The starting design was a 118-residue nanobody modelled against an IPT/TIG domain-containing protein from Frankiaceae, where it lay mainly across the target's strands.

Target sequence: MRGLSRTKALVLTAATGASLAMVPAAAASAGTTNNPLTVAGTVRCVLGTPVSLKITGGGESHGGVVGPGGQFSIFFGNPQLPSTAKAEVRCDVGQTRTYPSTTFNMVRPAVGQTLVVNLNVA

Starting design: EVQLLESGGGEVQPGGSLRLSCAASGFTFSNYPMHWYRQAPGKQREWVSTIDTDGDAFYAESVKGRFTISRDNAKNTLYLQMSSLRAEDTAVYYCARLNFGGPIRLVWGQGTLVTVKP

Structure prediction before any mutation:
Amino acid sequence: MRGLSRTKALVLTAATGASLAMVPAAAASAGTTNNPLTVAGTVRCVLGTPVSLKITGGGESHGGVVGPGGQFSIFFGNPQLPSTAKAEVRCDVGQTRTYPSTTFNMVRPAVGQTLVVNLNVA
Amino acid sequence: EVQLLESGGGEVQPGGSLRLSCAASGFTFSNYPMHWYRQAPGKQREWVSTIDTDGDAFYAESVKGRFTISRDNAKNTLYLQMSSLRAEDTAVYYCARLNFGGPIRLVWGQGTLVTVKP
């Protein structure tokens, strides 16, 4: 299992962590911090123009907008990896919206915290 | 061209507070997750915090509960409110975004220095 990059480039330092900080009860958020991953790359619709996407995988689900050239970037706070992930893409074909989807393997990259994927959906 | 300019650094005593800002230009700010990183002397740059496009915030364990990331999409500005500062928080702080104009990698500002006096 490769939980972390084999290079030293992405050292998330827990320099001193043992203190028992008081956590507000209302702060029960899905935004935990242990092992983040960015999934980024390009997305294309076989028909139409990609507008946004949602990626579900590793026990998390996050959406994002699609930028110029099909660019996207989706941040996962602490995904459980490896995981089969599903990308659901909004494709606009004139006035019609479609939501085709595809799957991919969401895995920890060998270096860094960014997994690069290029998606085509039909 | 993507431009990121950090400000708000300075000297503080332990337990003190600072608010960092990052002015962004050259891209549609609201479409991108934004990040804070820091680099202490003699160490590699490390991740501090991320805010996504939905406004959800994520923190390194070492700063959780003490730092608050936020964004103002109308002003194209990223913030880091730092409180309960410690000597180990001394570093140059960098605002960052992924760059897609070649190999996908982070692009950084020039950084702003935070010094917490022991």

Residues are numbered sequentially along each chain, not by an antibody scheme. In the binder's CDR1, Asn31 touched target Val65, Tyr32 hydrogen-bonded to target Gln71, and Pro33 met target Ser73. Binder His35, Trp47, Thr50 and Phe58 surrounded target Phe75. From CDR3, Phe100 rested on target Ala40, Gly41, Gln71 and Phe72, while Leu98 and Ile104 touched target Thr114 and Val116, respectively.

All structures and outcomes here were computed, and none was confirmed by experiment. Mutations were always made in the binder, each time on the running best, which at first was the starting design.

## Design 1: Asp52Ala/Ala57Gly/Tyr59Ala

None of these three CDR2 residues had a steady target contact. The variant was predicted to bind worse and could not be placed reliably. Lost contacts do not explain this, though the loop's shape may have suffered.

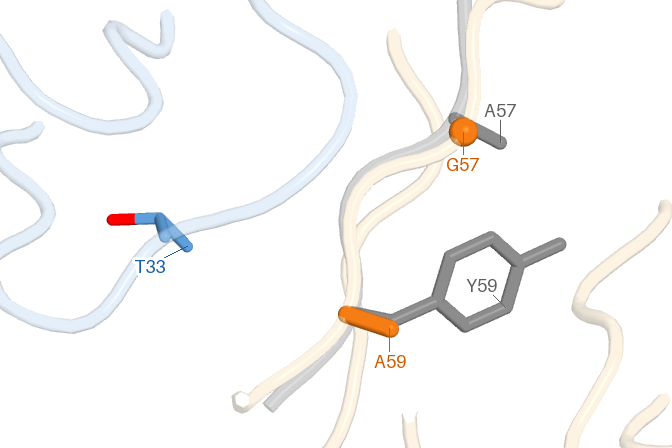
Tyr59Ala and Ala57Gly near target Thr33, with old side chains gray, new ones orange and target residues blue. Only one of the repeated predictions is pictured each time, with dashes for its possible hydrogen bonds; the discussion ignores those that don't recur across predictions.

## Design 2: Ile104Trp

Tryptophan replaced the isoleucine lying against target Val116. The mutation was predicted to be harmful, and the pose became uncertain. The double ring may have been too bulky here.

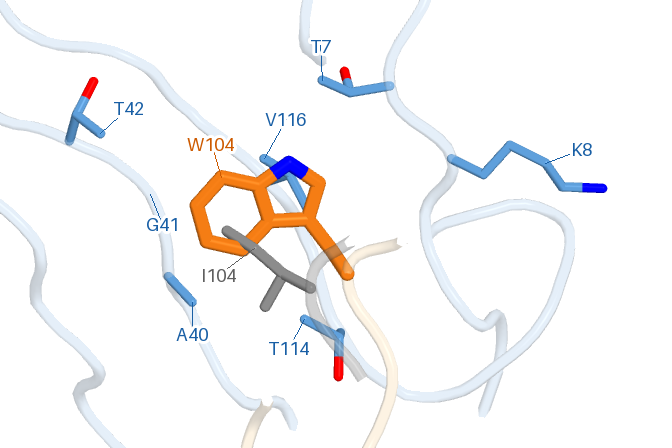
Ile104Trp with target Ala40, Gly41, Thr114 and Val116.

## Design 3: Asn31Gly

This mutation removed the side chain touching target Val65. Predicted binding was worse, with no dependable pose. Glycine may have both cost that contact and loosened CDR1.

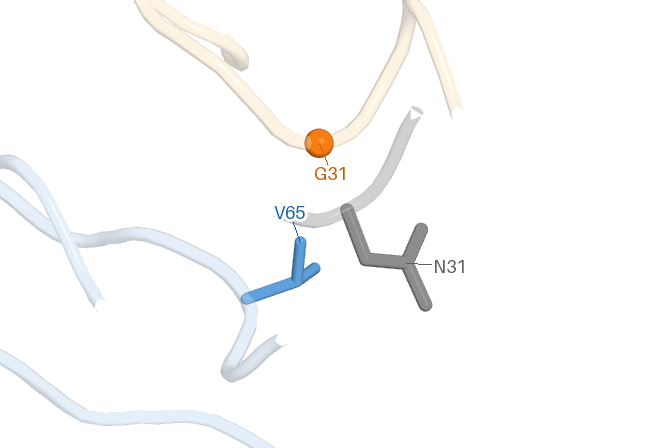
Asn31Gly beside target Val65.

## Design 4: Phe100Leu

Leucine replaced the ring spanning target Ala40, Gly41, Gln71 and Phe72. The design was predicted to bind far worse, and its placement was unreliable. Small residues leave backbone exposed, which a flat ring probably covers better than a branched chain.

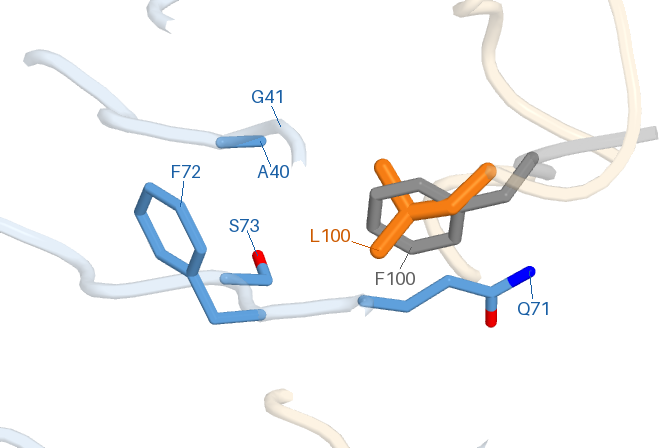
Phe100Leu laid onto the earlier pose, with target Ala40, Gly41, Gln71 and Phe72.

## Design 5: Asp54Phe

Asp54, in CDR2, only grazed target Gly63. Phenylalanine there was predicted to be very helpful, and this design became the running best. The ring lay on target Gly63 and Gly64, and the pose shifted: binder Asn31 reached target Gly67, while binder Thr53 packed against target Val65 and hydrogen-bonded to its backbone. This glycine stretch probably suited a nonpolar group better than a charge, which is costly to bury.

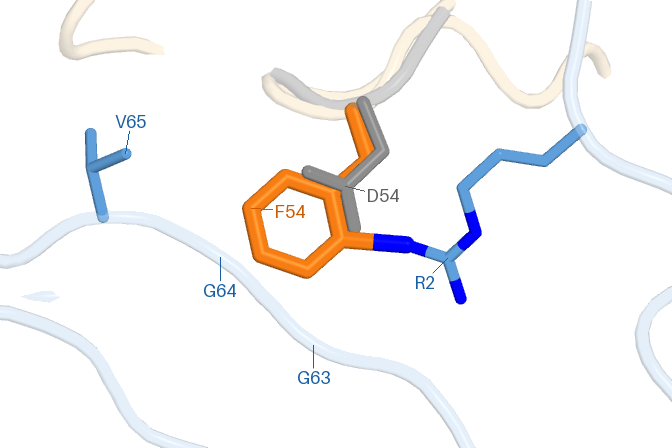
Asp54Phe with target Gly63, Gly64 and Val65, the old binder laid onto the new pose.

## Design 6: Thr53Val/Pro103Ile/Leu106Val

Thr53 held the hydrogen bond to target Val65, whereas Pro103 and Leu106 had no consistent contacts. Together the mutations were predicted to be very harmful, leaving no trustworthy pose. Valine lacks threonine's hydroxyl, and losing proline may have relaxed CDR3, but these effects were not separated.

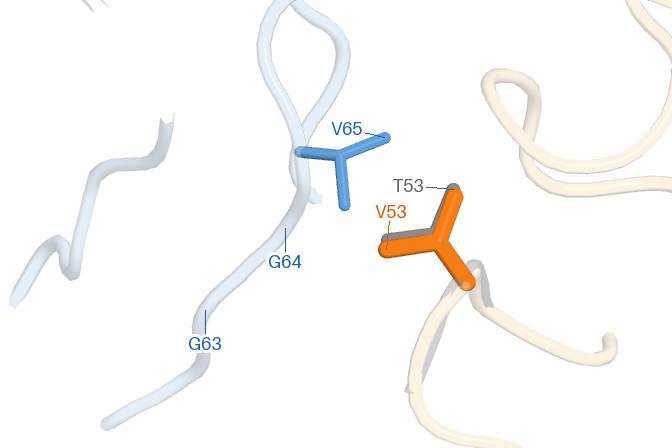
Thr53Val laid onto the earlier pose, beside target Gly63, Gly64 and Val65.

## Design 7: Asp56Thr/Phe100Ser/Ile104Tyr

Asp56 had no regular partner, Phe100 covered the patch around target Gly41, and Ile104 met target Val116. Binding was predicted to be much worse, and the pose was unresolved. Losing the Phe100 ring was a plausible cause, although not isolated.

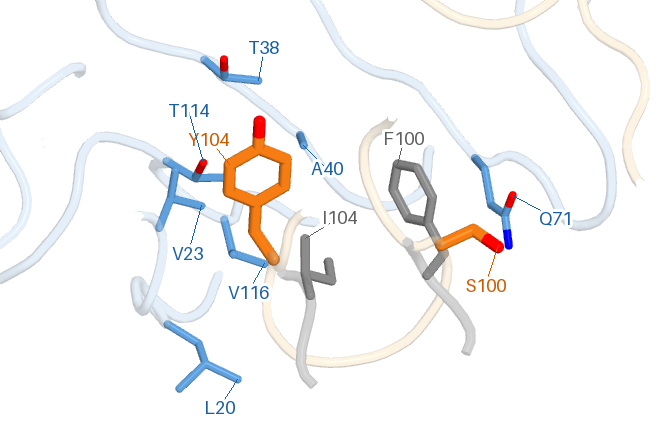
Ile104Tyr and Phe100Ser laid onto the earlier pose, with target Ala40, Gln71 and Val116.

## Design 8: Ser30Trp/His35Met/Ile104Asn

Ser30 brushed target Val65, His35 touched target Phe75, and Ile104 touched target Val116. This combination was predicted to bind far worse and had no reliable placement. Polar asparagine beside valine, or disturbed packing around Phe75, could have contributed.

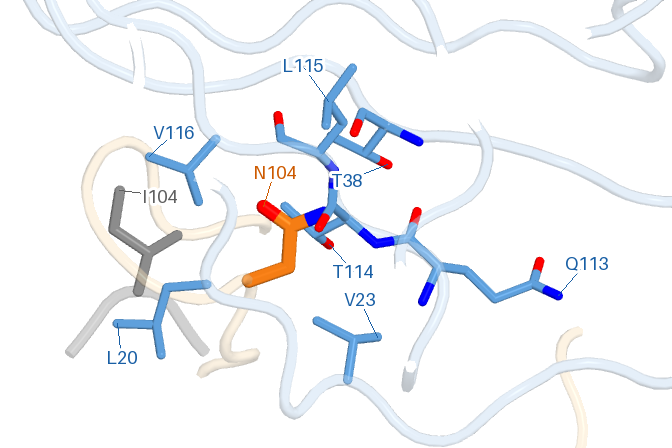
Ile104Asn laid onto the earlier pose, near target Thr114 and Val116.

## Design 9: Ser30Gly/Phe58His/Arg105Met

Phe58 lay against target His62, Phe75 and Gly77; Ser30 grazed target Val65, and Arg105 made no lasting contact. The prediction was for much worse binding, without a clear pose. A more polar ring at 58 may have been part of the cost.

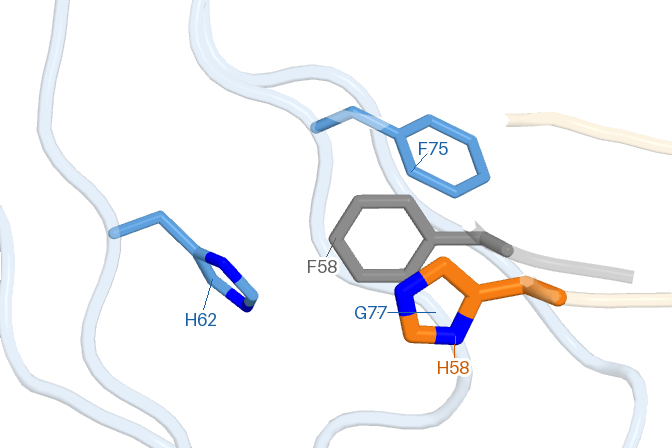
Phe58His with target His62, Phe75 and Gly77.

## Design 10: Gly55Arg/Tyr59Arg/Phe100Leu

Of these residues, only Phe100 steadily touched the target, around Gly41. The set was predicted to be very harmful. In a shifted pose, Leu100 kept target Gln71 and Phe72 but lost Ala40 and Gly41, and binder Asn31 lost target Gly67. Arg55 found no steady partner, and Arg59 merely skimmed target Gly31 and Thr33. Reduced coverage at 100 probably contributed, though the arginines may have too.

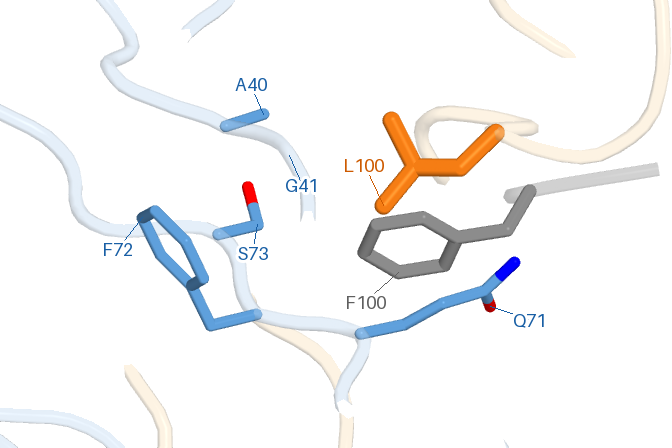
Phe100Leu with target Ala40, Gly41, Gln71 and Phe72.

## Design 11: Asn31Tyr

In the running best, Asn31 touched target Val65 and Gly67. The tyrosine variant was predicted to bind better and was carried forward. It kept both contacts and added target Pro68, probably benefiting from the way aromatic rings stack against proline.

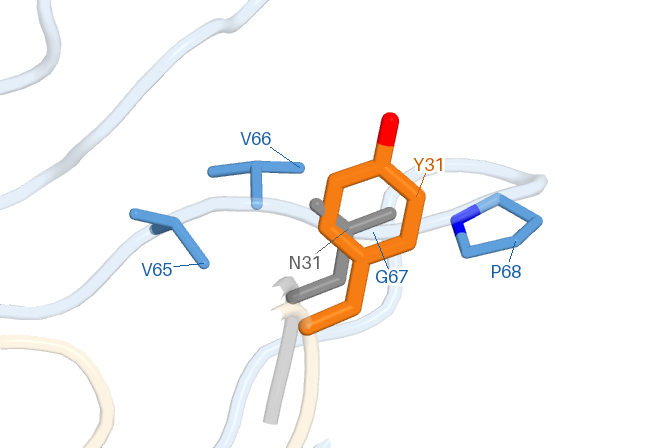
Asn31Tyr with target Val65, Gly67 and Pro68.

## Design 12: Phe100Gly

Glycine replaced the ring on target Ala40, Gly41, Gln71 and Phe72. Far worse binding was predicted, and no convincing pose emerged. The patch was presumably left uncovered and CDR3 more flexible.

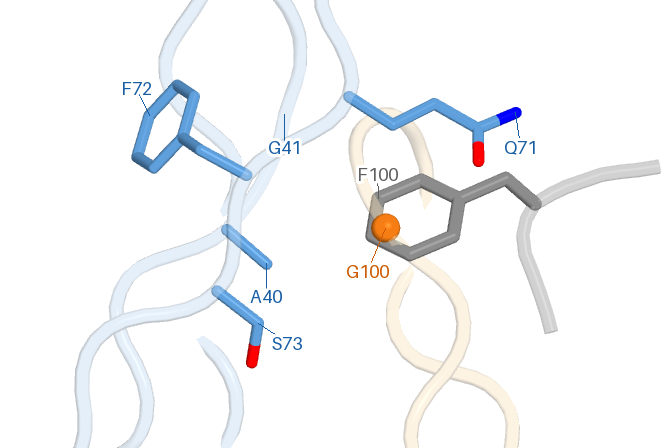
Phe100Gly laid onto the earlier pose, with target Ala40, Gly41, Gln71 and Phe72.

## Design 13: Phe54Leu/Gly102Ala/Ile104Tyr

Phe54 by now touched target Gly63, Gly64 and Val65, Gly102 had no stable contact, and Ile104 met target Val116. The trio was predicted to be helpful, giving a new running best. The pose shifted, with Leu54 retaining both glycines and Ala102 still lacking a partner. Tyr104 kept target Val116 and added Ala40 and Gly41. That wider coverage may explain the gain, but the tyrosine was not tested alone.

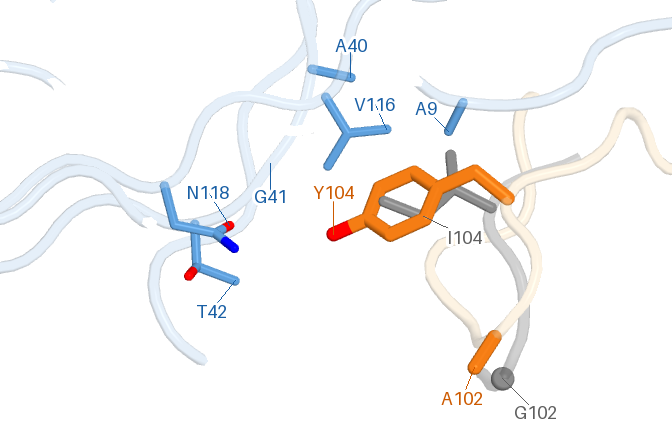
Ile104Tyr and Gly102Ala with target Ala40, Gly41 and Val116, the old binder laid onto the new pose.

## Design 14: Phe58His

This time the ring against target His62, Phe75 and Gly77 was changed by itself. The design was predicted to bind worse. The pose moved and His58 kept only Phe75, suggesting that the larger, less polar phenylalanine filled this site better.

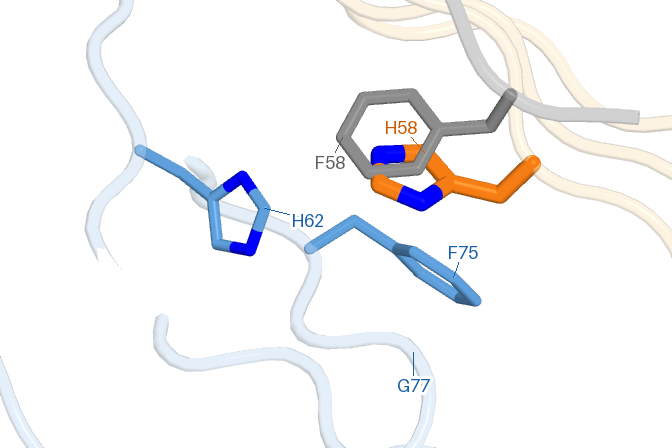
Phe58His beside target His62, Phe75 and Gly77.

## Design 15: Leu98Asn

Leu98 made only glancing contact with target Thr38, Ala40, Ser73 and Thr114. Asparagine was predicted to be very harmful, and the pose was uncertain. Such light contacts hardly explain so large an effect; leucine may have supported CDR3 or occupied a space unsuited to an amide.

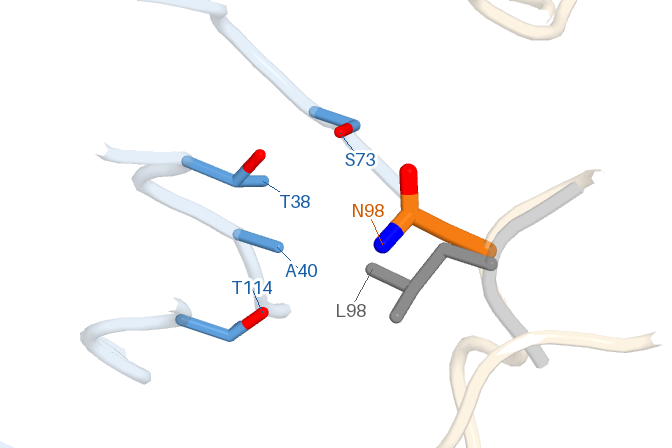
Leu98Asn laid onto the earlier pose, with target Thr38, Ala40, Ser73 and Thr114.

## Design 16: Leu54Phe

Phenylalanine returned in place of the leucine on target Gly63 and Gly64. The swap was predicted to be harmless, with binding about the same, so the running best kept leucine. The ring added target Val65 in a shifted pose, but covering the glycines was apparently enough.

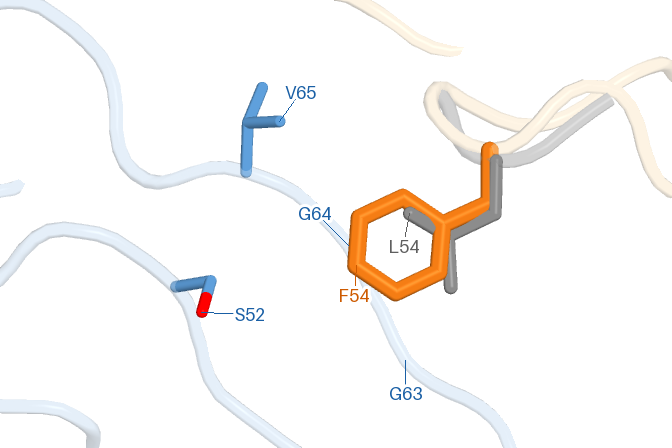
Leu54Phe with target Gly63, Gly64 and Val65.

## Design 17: Thr50Leu/Phe100Ser/Leu106Ser

Thr50 touched target Phe75, Phe100 covered the patch around target Gly41, and Leu106 grazed target Ser5. The variant was predicted to bind much worse and could not be positioned with confidence. This matched the other replacements of Phe100, although crowding at 50 may have added to the loss.

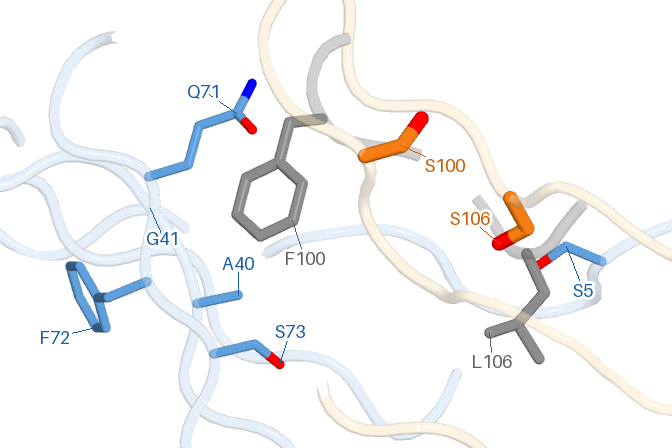
Phe100Ser and Leu106Ser laid onto the earlier pose, with target Ser5, Ala40, Gly41 and Phe72.

## Design 18: Thr53Val

Thr53 packed against target Val65 and hydrogen-bonded to its backbone. Similarly shaped valine was predicted to be harmful. It touched target Gly64 and Val65 without that bond, and as the pose shifted, binder Leu54 lost target Gly64 and binder Phe100 lost target Ala40. The hydroxyl probably helped hold the binder in register.

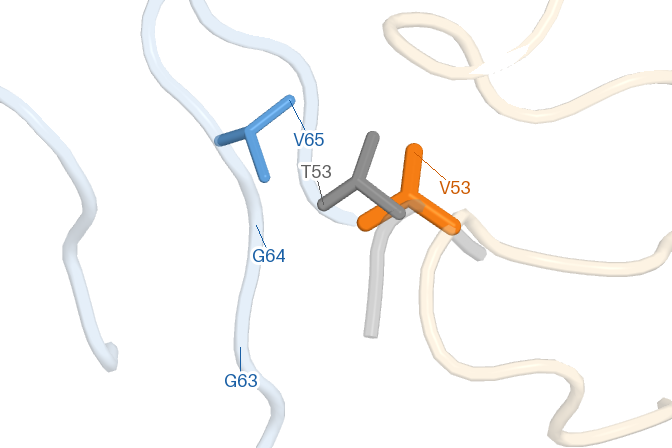
Thr53Val with target Gly63, Gly64 and Val65.

## The overall best

Design 13 ranked highest and was predicted to bind far better than the start, with a confidently modelled interface. It carried Asn31Tyr/Asp54Leu/Gly102Ala/Ile104Tyr.

Final sequence: EVQLLESGGGEVQPGGSLRLSCAASGFTFSYYPMHWYRQAPGKQREWVSTIDTLGDAFYAESVKGRFTISRDNAKNTLYLQMSSLRAEDTAVYYCARLNFGAPYRLVWGQGTLVTVKP

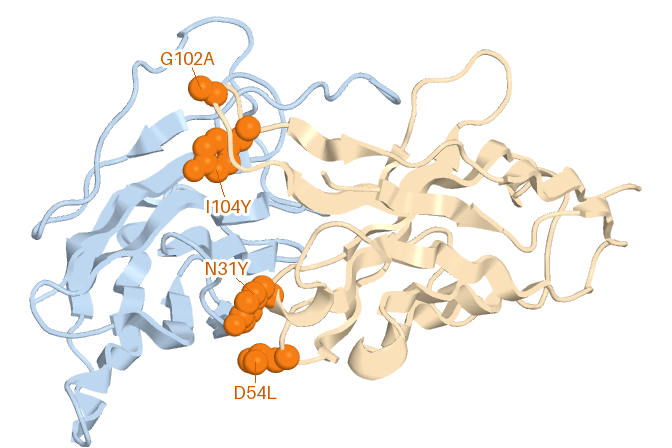
The final complex, with the target pale blue, the binder pale orange and side chains that differ from the start as orange spheres.

## What this target wants

The predictions favored broad, largely nonpolar side chains over the target's small residues: binder Phe100 on Ala40 and Gly41, and leucine or phenylalanine at binder position 54 on Gly63 and Gly64. They also favored Tyr31 against target Pro68, Phe58 in the cluster around target Phe75, Thr53 bonding to the backbone of target Val65, and nonpolar Leu98. Tyr104, bridging target Ala40, Gly41 and Val116, was favored only as part of a combination.

Above all, the predictions argued against removing the ring at binder position 100, or placing asparagine at 98 or aspartate at 54. Glycine at 31, valine at 53, histidine at 58 and tryptophan at 104 carried smaller but clear predicted costs.